The binder covered a sheet of β-strands and its bordering loops on a CO dehydrogenase flavoprotein C-terminal domain-containing protein from a Desulfobacteraceae bacterium. Small alanines lay among larger nonpolar side chains on this surface, with charged residues nearby.

Target sequence: MQQTEVLTQIKIPKMVPHTGMAFQKIGRVAQDIAVANAAALLVMDKKVCRKCVLAVGAVAPVPLRLKNIEKFIEGEEISPGLLDKVGNMVQEEVSPITDVRSTKEYRRMVIGVLVKRAIKQALSSLD

Starting sequence of the 64-residue helical minibinder: QYSVREVFSALQGEDIADLVILMIELAQLYQRSPELRKEIDEEAKKLGSELAKRVVEEVKKAFQ

Modelled complex:
């Protein structure tokens, strides 16, 4: 049996069905520096989230992976109720600052909305 | 931080967990100047990976 061929085919992304991804940002105009960013990648098994990868920007000193929230979502069906909880959890995990573009209070509020939008958009674009 | 070359080199890796961070790094570069936007657009034409192309497309949609 040629295990090398099987292993190589397993590494090719076409073997990972139902993957969706999305990037969301908010700013004054489309080409402005973003007030907040969110990115999501989901691998779904029917309605159950098998893999969740989430990151946020402009709400921490560096781009931040939301690993606790990823674990909270994995193994669950993604419902409106789950997403509301996720939005609140995101607000608690970030460390935004106030600068000339926005306040830390606004950034904290809006990043919860952006993560929910990114997840919804990723779900709508499953391969 | 990340340069355009570094982002595109990382995009050709196989680790899907890195893709969300790379979306954010790419967006930071894309918004910074017209020169960086042009460089990113040129590098995107060279991508062979469908997954990497999809990452660039998702980021660019946010700037339209």
């Amino acid at each position: 049996m040629q295990q090398t061929e099987v292993l190589t085919q397993i590494k090719i992304p076409k073997m990972v069905p139902h993957t969706g991804m999305a990037f969301q940002k908010i700013g004054r105009v489309a080409q402005d520096i973003a007030v907040a960013n969110a990115a999501a990648l989901l691998v779904m098994d029917k309605k159950v989230c098998r893999k969740c990868v989430l990151a946020v920007g402009a709400v921490a000193p560096v781009p931040l992976r939301l690993k606790n929230i990823e674990k909270f979502i994995e193994g669950e069906e993604i419902s409106p109720g789950l997403l509301d909880k996720v939005g609140n959890m995101v607000q608690e995990e970030v460390s935004p600052i106030t600068d000339v573009r926005s306040t830390k209070e606004y950034r904290r509020m809006v990043i919860g909305v952006l993560v929910k939008r990114a997840i919804k958009q990723a779900l709508s674009s499953l391969d | 931080q990340y340069s355009v070359r570094e982002v595109f080199s990382a995009l050709q890796g196989e680790d899907i967990a890195d893709l969300v961070i790379l979306m954010i790094e790419l967006a930071q570069l894309y918004q910074r100047s017209p020169e960086l936007r042009k460089e990113i657009d040129e590098e995107a034409k060279k991508l062979g990976s469908e997954l990497a192309k999809r990452v660039v497309e998702e980021v660019k949609k946010a700037f339209q």

All structures and binding outcomes described here were computed, not measured. Each round mutated the best binder so far, called the reference.

## Round 1

In the Val20Met + Gln31Val + Glu58Phe variant, the predicted hold on the target was far weaker. Binder Val20 had rested against target Ala39, Val53 and their neighbours, while binder Gln31 had made a hydrogen bond to the backbone of target Ala34, which valine's side chain cannot do. No reliable complex emerged to show which change mattered.

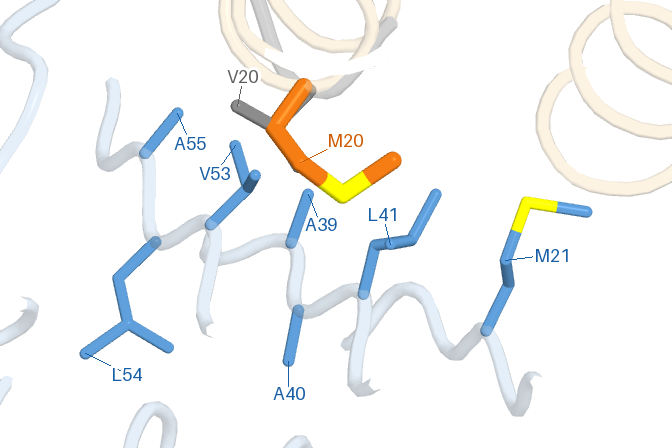
Val20Met near target Ala39, Leu41 and Val53, with the old side chain gray, the new one orange and target residues blue. Here and below, any dashes link polar atoms that lie close in one sampled model; the text follows the consensus of the predictions, so the two can differ.

## Round 2

The effect of Gln31Tyr + Arg37Leu + Ala62Arg on computed binding was a large reduction. Binder Gln31 had engaged target Ile33 and Ala34, and binder Ala62 target Phe23 and Lys25, whereas binder Arg37 only grazed the surface. The variant could not be placed with confidence.

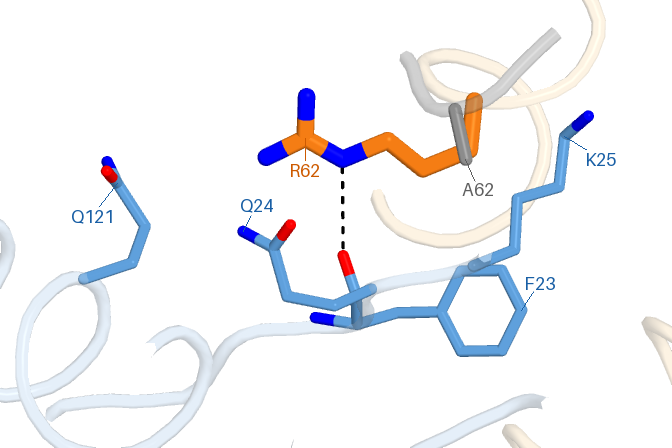
Ala62Arg beside target Phe23 and Lys25.

## Round 3

Calculations indicated that Met23Val + Phe63Leu strongly disfavored complex formation. Binder Met23 had reached target Met21, Phe23 and Ala39, and binder Phe63 had lain against target Lys25. Smaller side chains may have covered these less well, but no dependable structure was obtained.

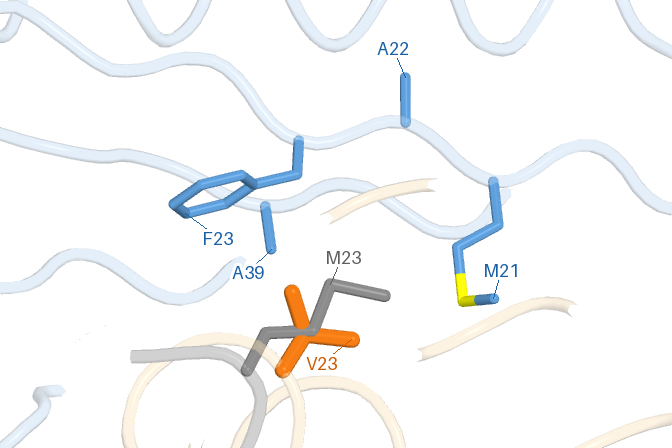
Met23Val beside target Met21, Phe23 and Ala39.

## Round 4

With Arg54Leu + Phe63Val, predicted recognition of the target was far poorer than in the reference. Leucine could reproduce neither the salt bridge from binder Arg54 to target Asp127 nor its hydrogen bond to target Ser125. The ring beside target Lys25 was also gone, and the binding arrangement became uncertain.

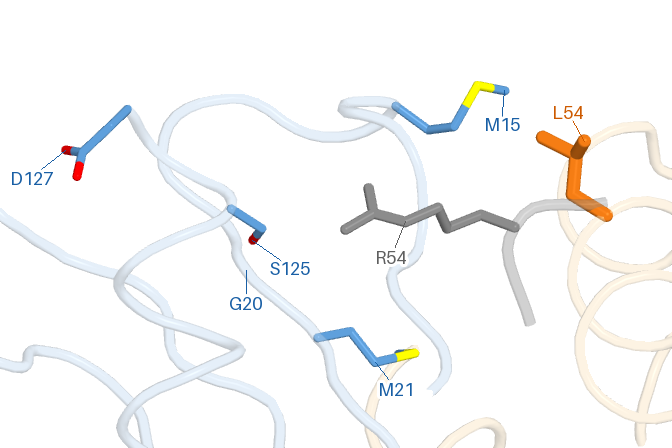
Arg54Leu beside target Met21, Ser125 and Asp127.

## Round 5

Ala17Asp + Leu51Ile gave a stronger modelled hold, and this variant became the reference. Binder Asp17 kept the backbone hydrogen bond to target Arg65 and added a salt bridge to target Lys51. Binder Ile51 retained target Met21 and also reached Met15. An acid plausibly suited this basic patch, although either mutation could have supplied the gain.

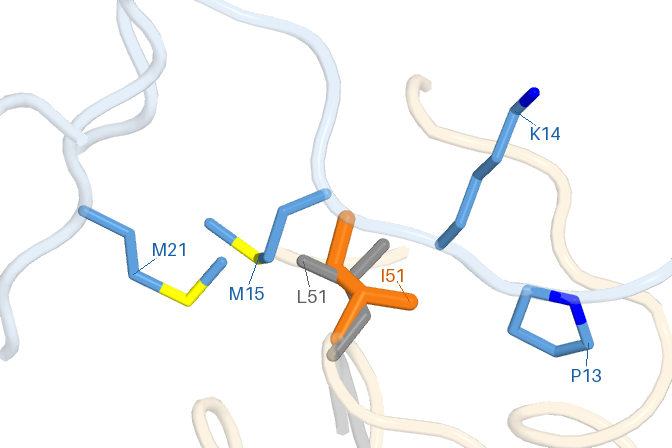
Leu51Ile beside target Met15 and Met21.

## Round 6

Judged against the new reference, Glu58Val + Phe63Leu greatly reduced predicted binding. Binder Val58 kept glutamate's contacts with target Met21 and Ala22 and added Phe23, while binder Leu63 still met target Lys25. Binder Val20 and Ile21 lost some packing, but the contacts did not readily explain so large a decline.

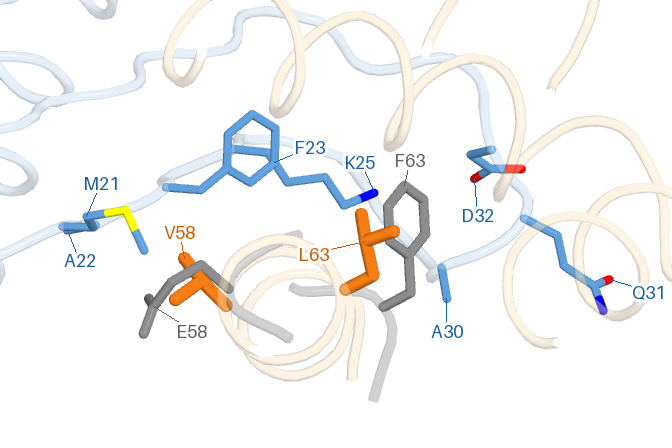
Glu58Val + Phe63Leu beside target Met21, Phe23 and Lys25.

## Round 7

Pro34Lys + Phe63Leu was calculated to disfavor the complex. Binder position 34 had no lasting target contact before or after. Binder Leu63 touched target Phe23 as well as Lys25, while binder Ala62 lost that lysine. Removal of the aromatic ring was a plausible cause, though replacing proline could have affected the binder's own structure.

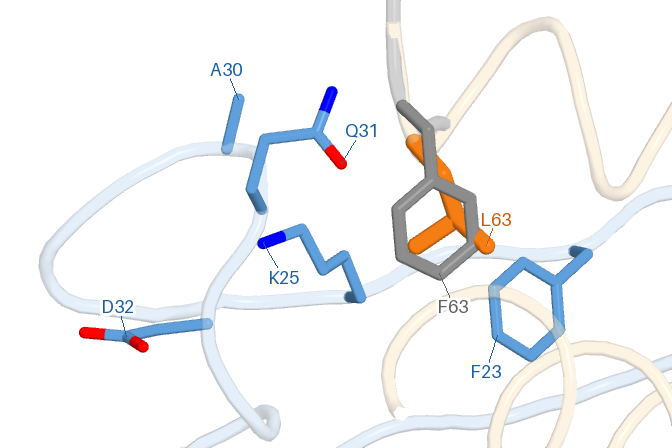
Phe63Leu beside target Phe23, Lys25 and Gln31.

## Round 8

In the Val20Pro + Ile51Asn + Val55Ala variant, predicted recognition improved, and all three mutations were carried forward. Binder Pro20 kept target Ala39, Leu41 and Val53 but gave up Ala40, Leu54 and Ala55. Binder Asn51 kept target Met21 but lost Met15, and the alanine at binder position 55 now only brushed target Met21. These sparser contacts did not explain the gain.

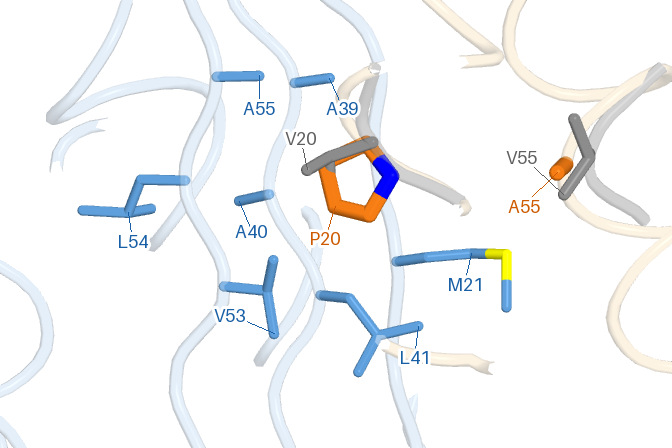
Val20Pro + Val55Ala beside target Met21, Ala39, Leu41 and Val53.

## Round 9

With Ile24Val + Ala27Ile, the expected hold was essentially unchanged, and the reference stood. The shorter binder Val24 lost target Phe23, Asn37, Ala38 and Ala39, while binder Ile27 kept target Phe23 and added Lys25. Growth at one position may have offset shrinkage a helical turn away.

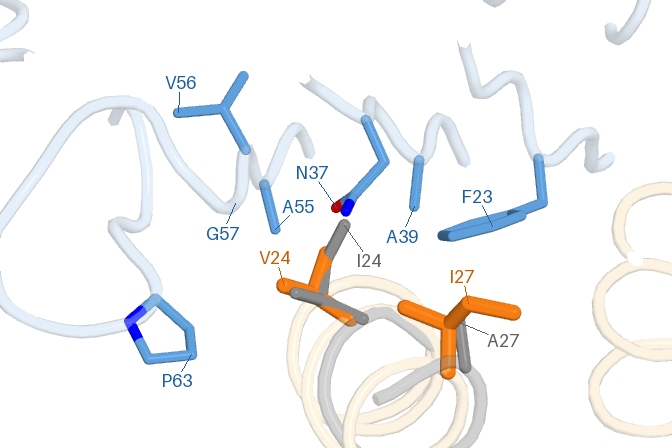
Ile24Val + Ala27Ile beside target Phe23, Ala55 and Pro63.

## Round 10

The effect of Ile21Val + Ala27Ile + Ala62His on modelled binding was a reduction. Binder Ile21 had packed against target Ala55, Pro63, Leu64 and Arg65, but valine scarcely reached the first two. That loss may have outweighed a new hydrogen bond from binder His62 to the backbone of target Phe23, and the reach of binder Ile27 to target Lys25.

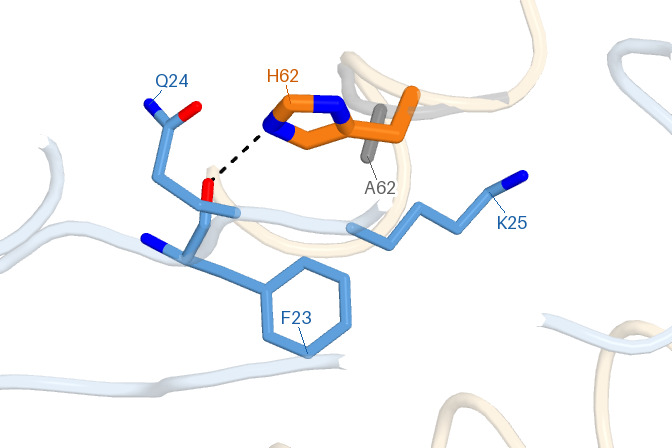
Ala62His beside target Phe23, Gln24 and Lys25.

## Round 11

Calculations indicated that Ala27Lys + Arg54Phe strongly disfavored association. Binder Phe54 lay against target Met21 and Ser125, but arginine's salt bridge to target Asp127 and hydrogen bonds to the backbone of target Thr19 and Ser125 were gone. Binder Lys27 also brought a charge beside the nonpolar target Phe23. Either change could have been costly.

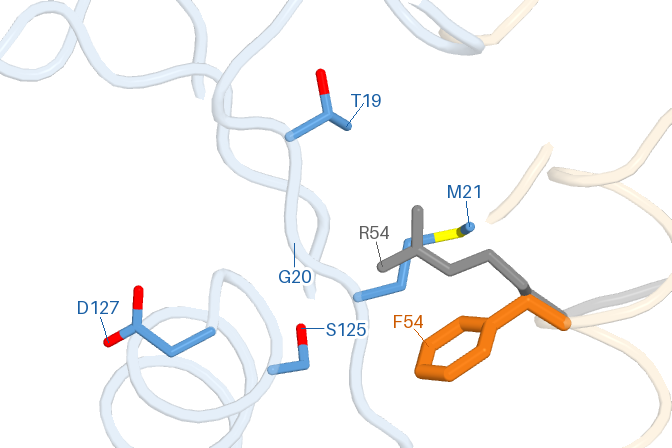
Arg54Phe beside target Thr19, Met21, Ser125 and Asp127.

## Round 12

In the Ala27Thr + Arg37Val variant, computed recognition was poorer. Binder Thr27 contacted target Phe23 as alanine had, but binder Val37 lost arginine's hydrogen bond to the backbone of target Gln31. The missing bond was a doubtful explanation by itself, since both replacements were β-branched residues, which tend to suit helices less well.

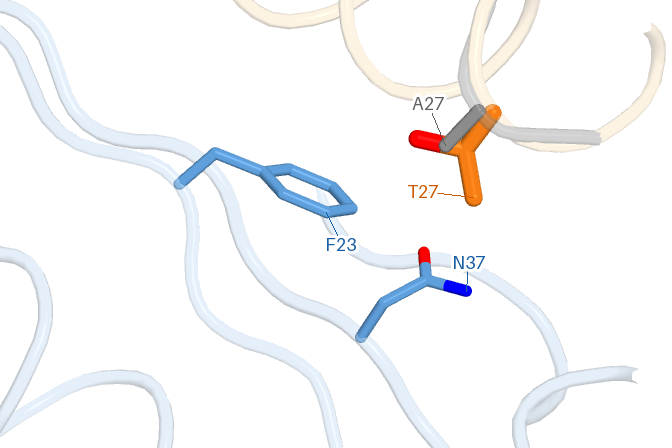
Ala27Thr beside target Phe23 and Asn37.

## Round 13

Leu19Phe + Asn51Val + Gln64Arg left the predicted hold about the same and was not retained. Binder position 19 exchanged target Leu41 for Met21, while binder position 51 nearly lost that methionine. The binder's last residue still only skimmed target Ala30.

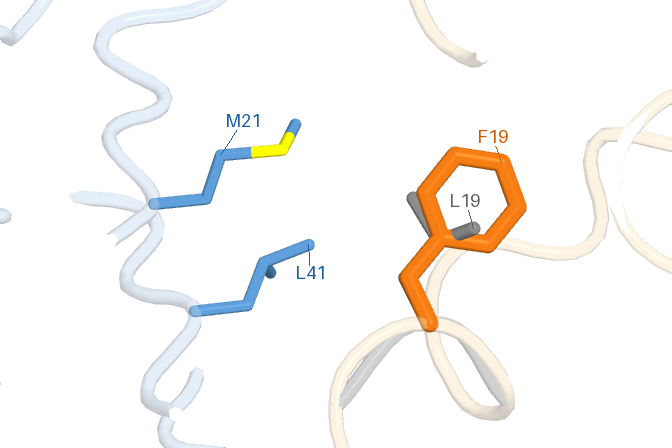
Leu19Phe beside target Met21 and Leu41.

## Round 14

The effect of Arg37Gln + Lys38Arg on computed binding was roughly neutral. Binder position 38 stayed off the interface, and binder Gln37 lost the hydrogen bond to target Gln31, suggesting that this bond was dispensable.

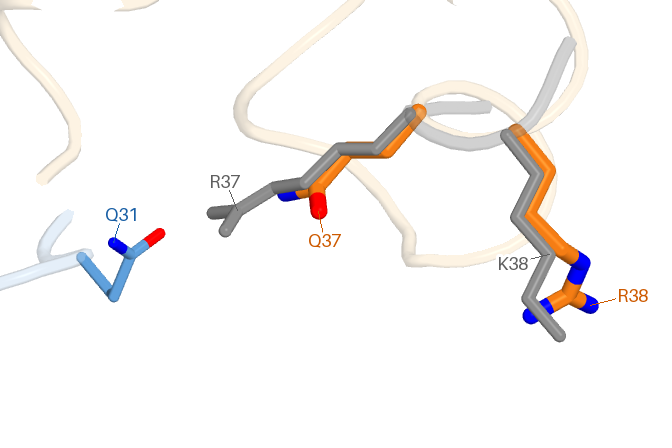
Arg37Gln + Lys38Arg with target Gln31.

## Round 15

Glu58Ala + Lys61Gln was calculated to be about neutral toward complex formation. Binder Ala58 kept target Ala22 but lost Met21, and binder position 61 had no steady contact in either form. The glutamate appeared to contribute little.

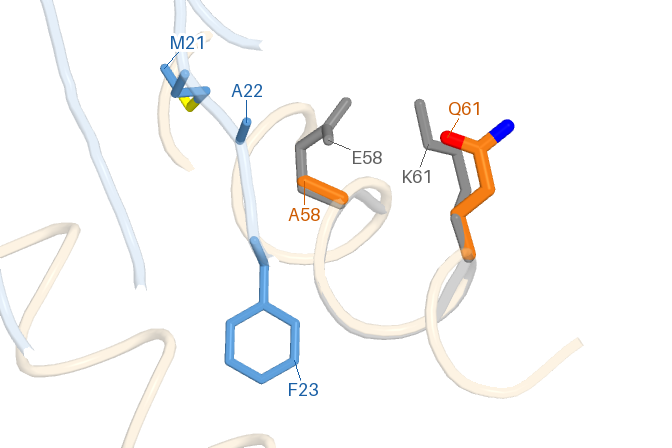
Glu58Ala + Lys61Gln with target Met21, Ala22 and Phe23.

## Round 16

With Gln28Leu + Glu58Ala, predicted recognition roughly equalled that of the reference. Binder Ala58 again lost target Met21, and binder Leu28, like glutamine, hardly reached target Pro63, so the added nonpolar surface found little to cover.

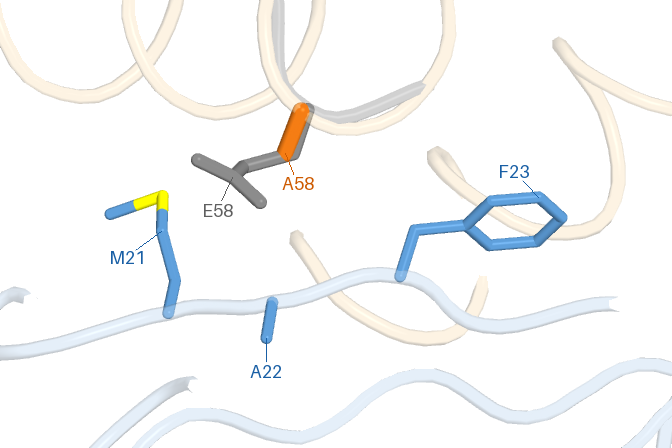
Glu58Ala beside target Met21, Ala22 and Phe23.

## Round 17

In the Leu19Tyr + Ala62Arg variant, the modelled hold was little changed. Binder Tyr19 reached target Met21 as well as Leu41, and binder Arg62 kept alanine's contacts while adding a hydrogen bond to the backbone of target Phe23. Larger side chains apparently fitted here without bringing a net benefit.

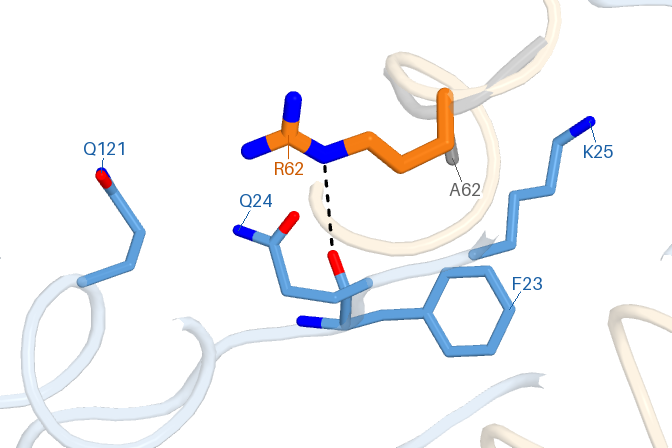
Ala62Arg beside target Phe23, Gln24 and Lys25.

## Round 18

Met23Arg + Phe63Gln brought a large reduction in predicted binding. Binder Met23 had covered target Phe23 and Ala39, a nonpolar patch probably ill suited to a charge. Binder Phe63 had engaged target Lys25 and, through its backbone, target Gln31. The variant's own contacts could not be assigned reliably.

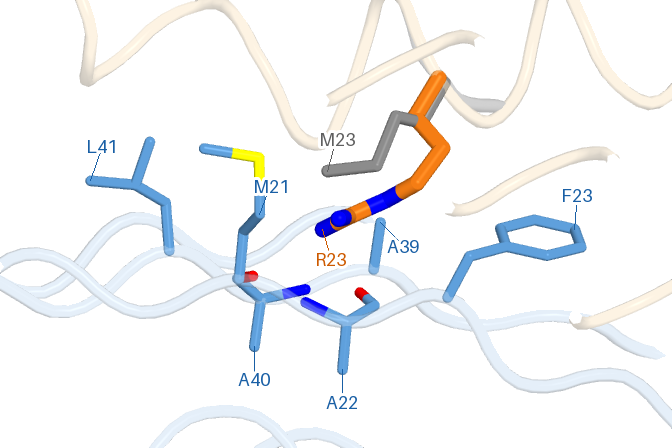
Met23Arg, overlaid on the reference's pose, beside target Met21, Phe23 and Ala39.

## Round 19

Calculations indicated that Ile21Glu + Ile24Tyr + Glu58Trp strongly disfavored the complex. Both binder isoleucines had packed around target Ala55 and Pro63, where a charge and a bulky ring probably fitted badly. Tryptophan also added bulk at a position facing target Met21 and Ala22. No trustworthy structure was available to separate these effects.

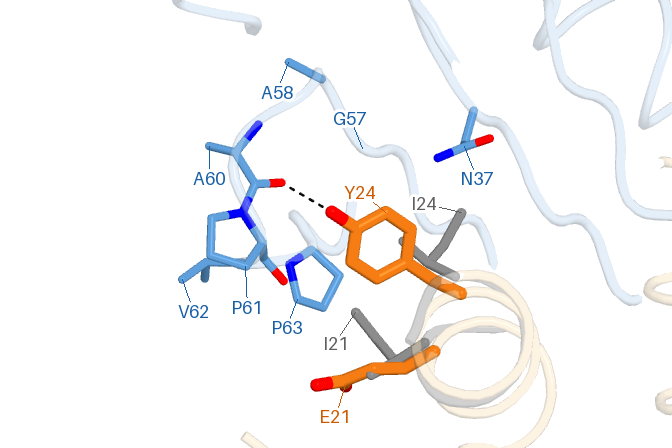
Ile24Tyr + Ile21Glu beside target Asn37, Gly57 and Pro63.

## The resulting design

The best design came from round 8, and its predicted binding was far better than at the start, with a confidently modelled interface. Relative to the starting sequence it carried Ala17Asp + Val20Pro + Leu51Asn + Val55Ala.

Final sequence: QYSVREVFSALQGEDIDDLPILMIELAQLYQRSPELRKEIDEEAKKLGSENAKRAVEEVKKAFQ

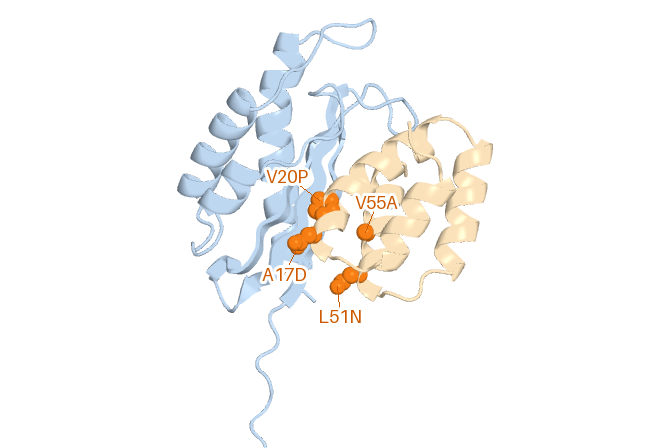
The final complex, with the target pale blue, the binder pale orange and side chains that differ from the start as orange spheres.

The predictions favored a nonpolar core of binder Ile21, Met23 and Ile24 over target Phe23, Ala39, Ala55 and Pro63. Around it they favored complementary charges, binder Asp17 facing target Lys51 and binder Arg54 facing target Asp127, and an aromatic binder Phe63 beside target Lys25. Binder Pro20, Asn51 and Ala55 were favored as a set. Because mutations always came in groups, each individual preference remained an inference.

The changes to avoid were charge or great bulk in the core and replacement of binder Met23, Gln31, Arg54 or Phe63, which always accompanied weaker predicted binding. Aromatic residues at binder position 19 and alanine at 58 were tolerated, whereas valine or aromatic residues at 58, and lysine or threonine at 27, appeared only in variants predicted to bind less well.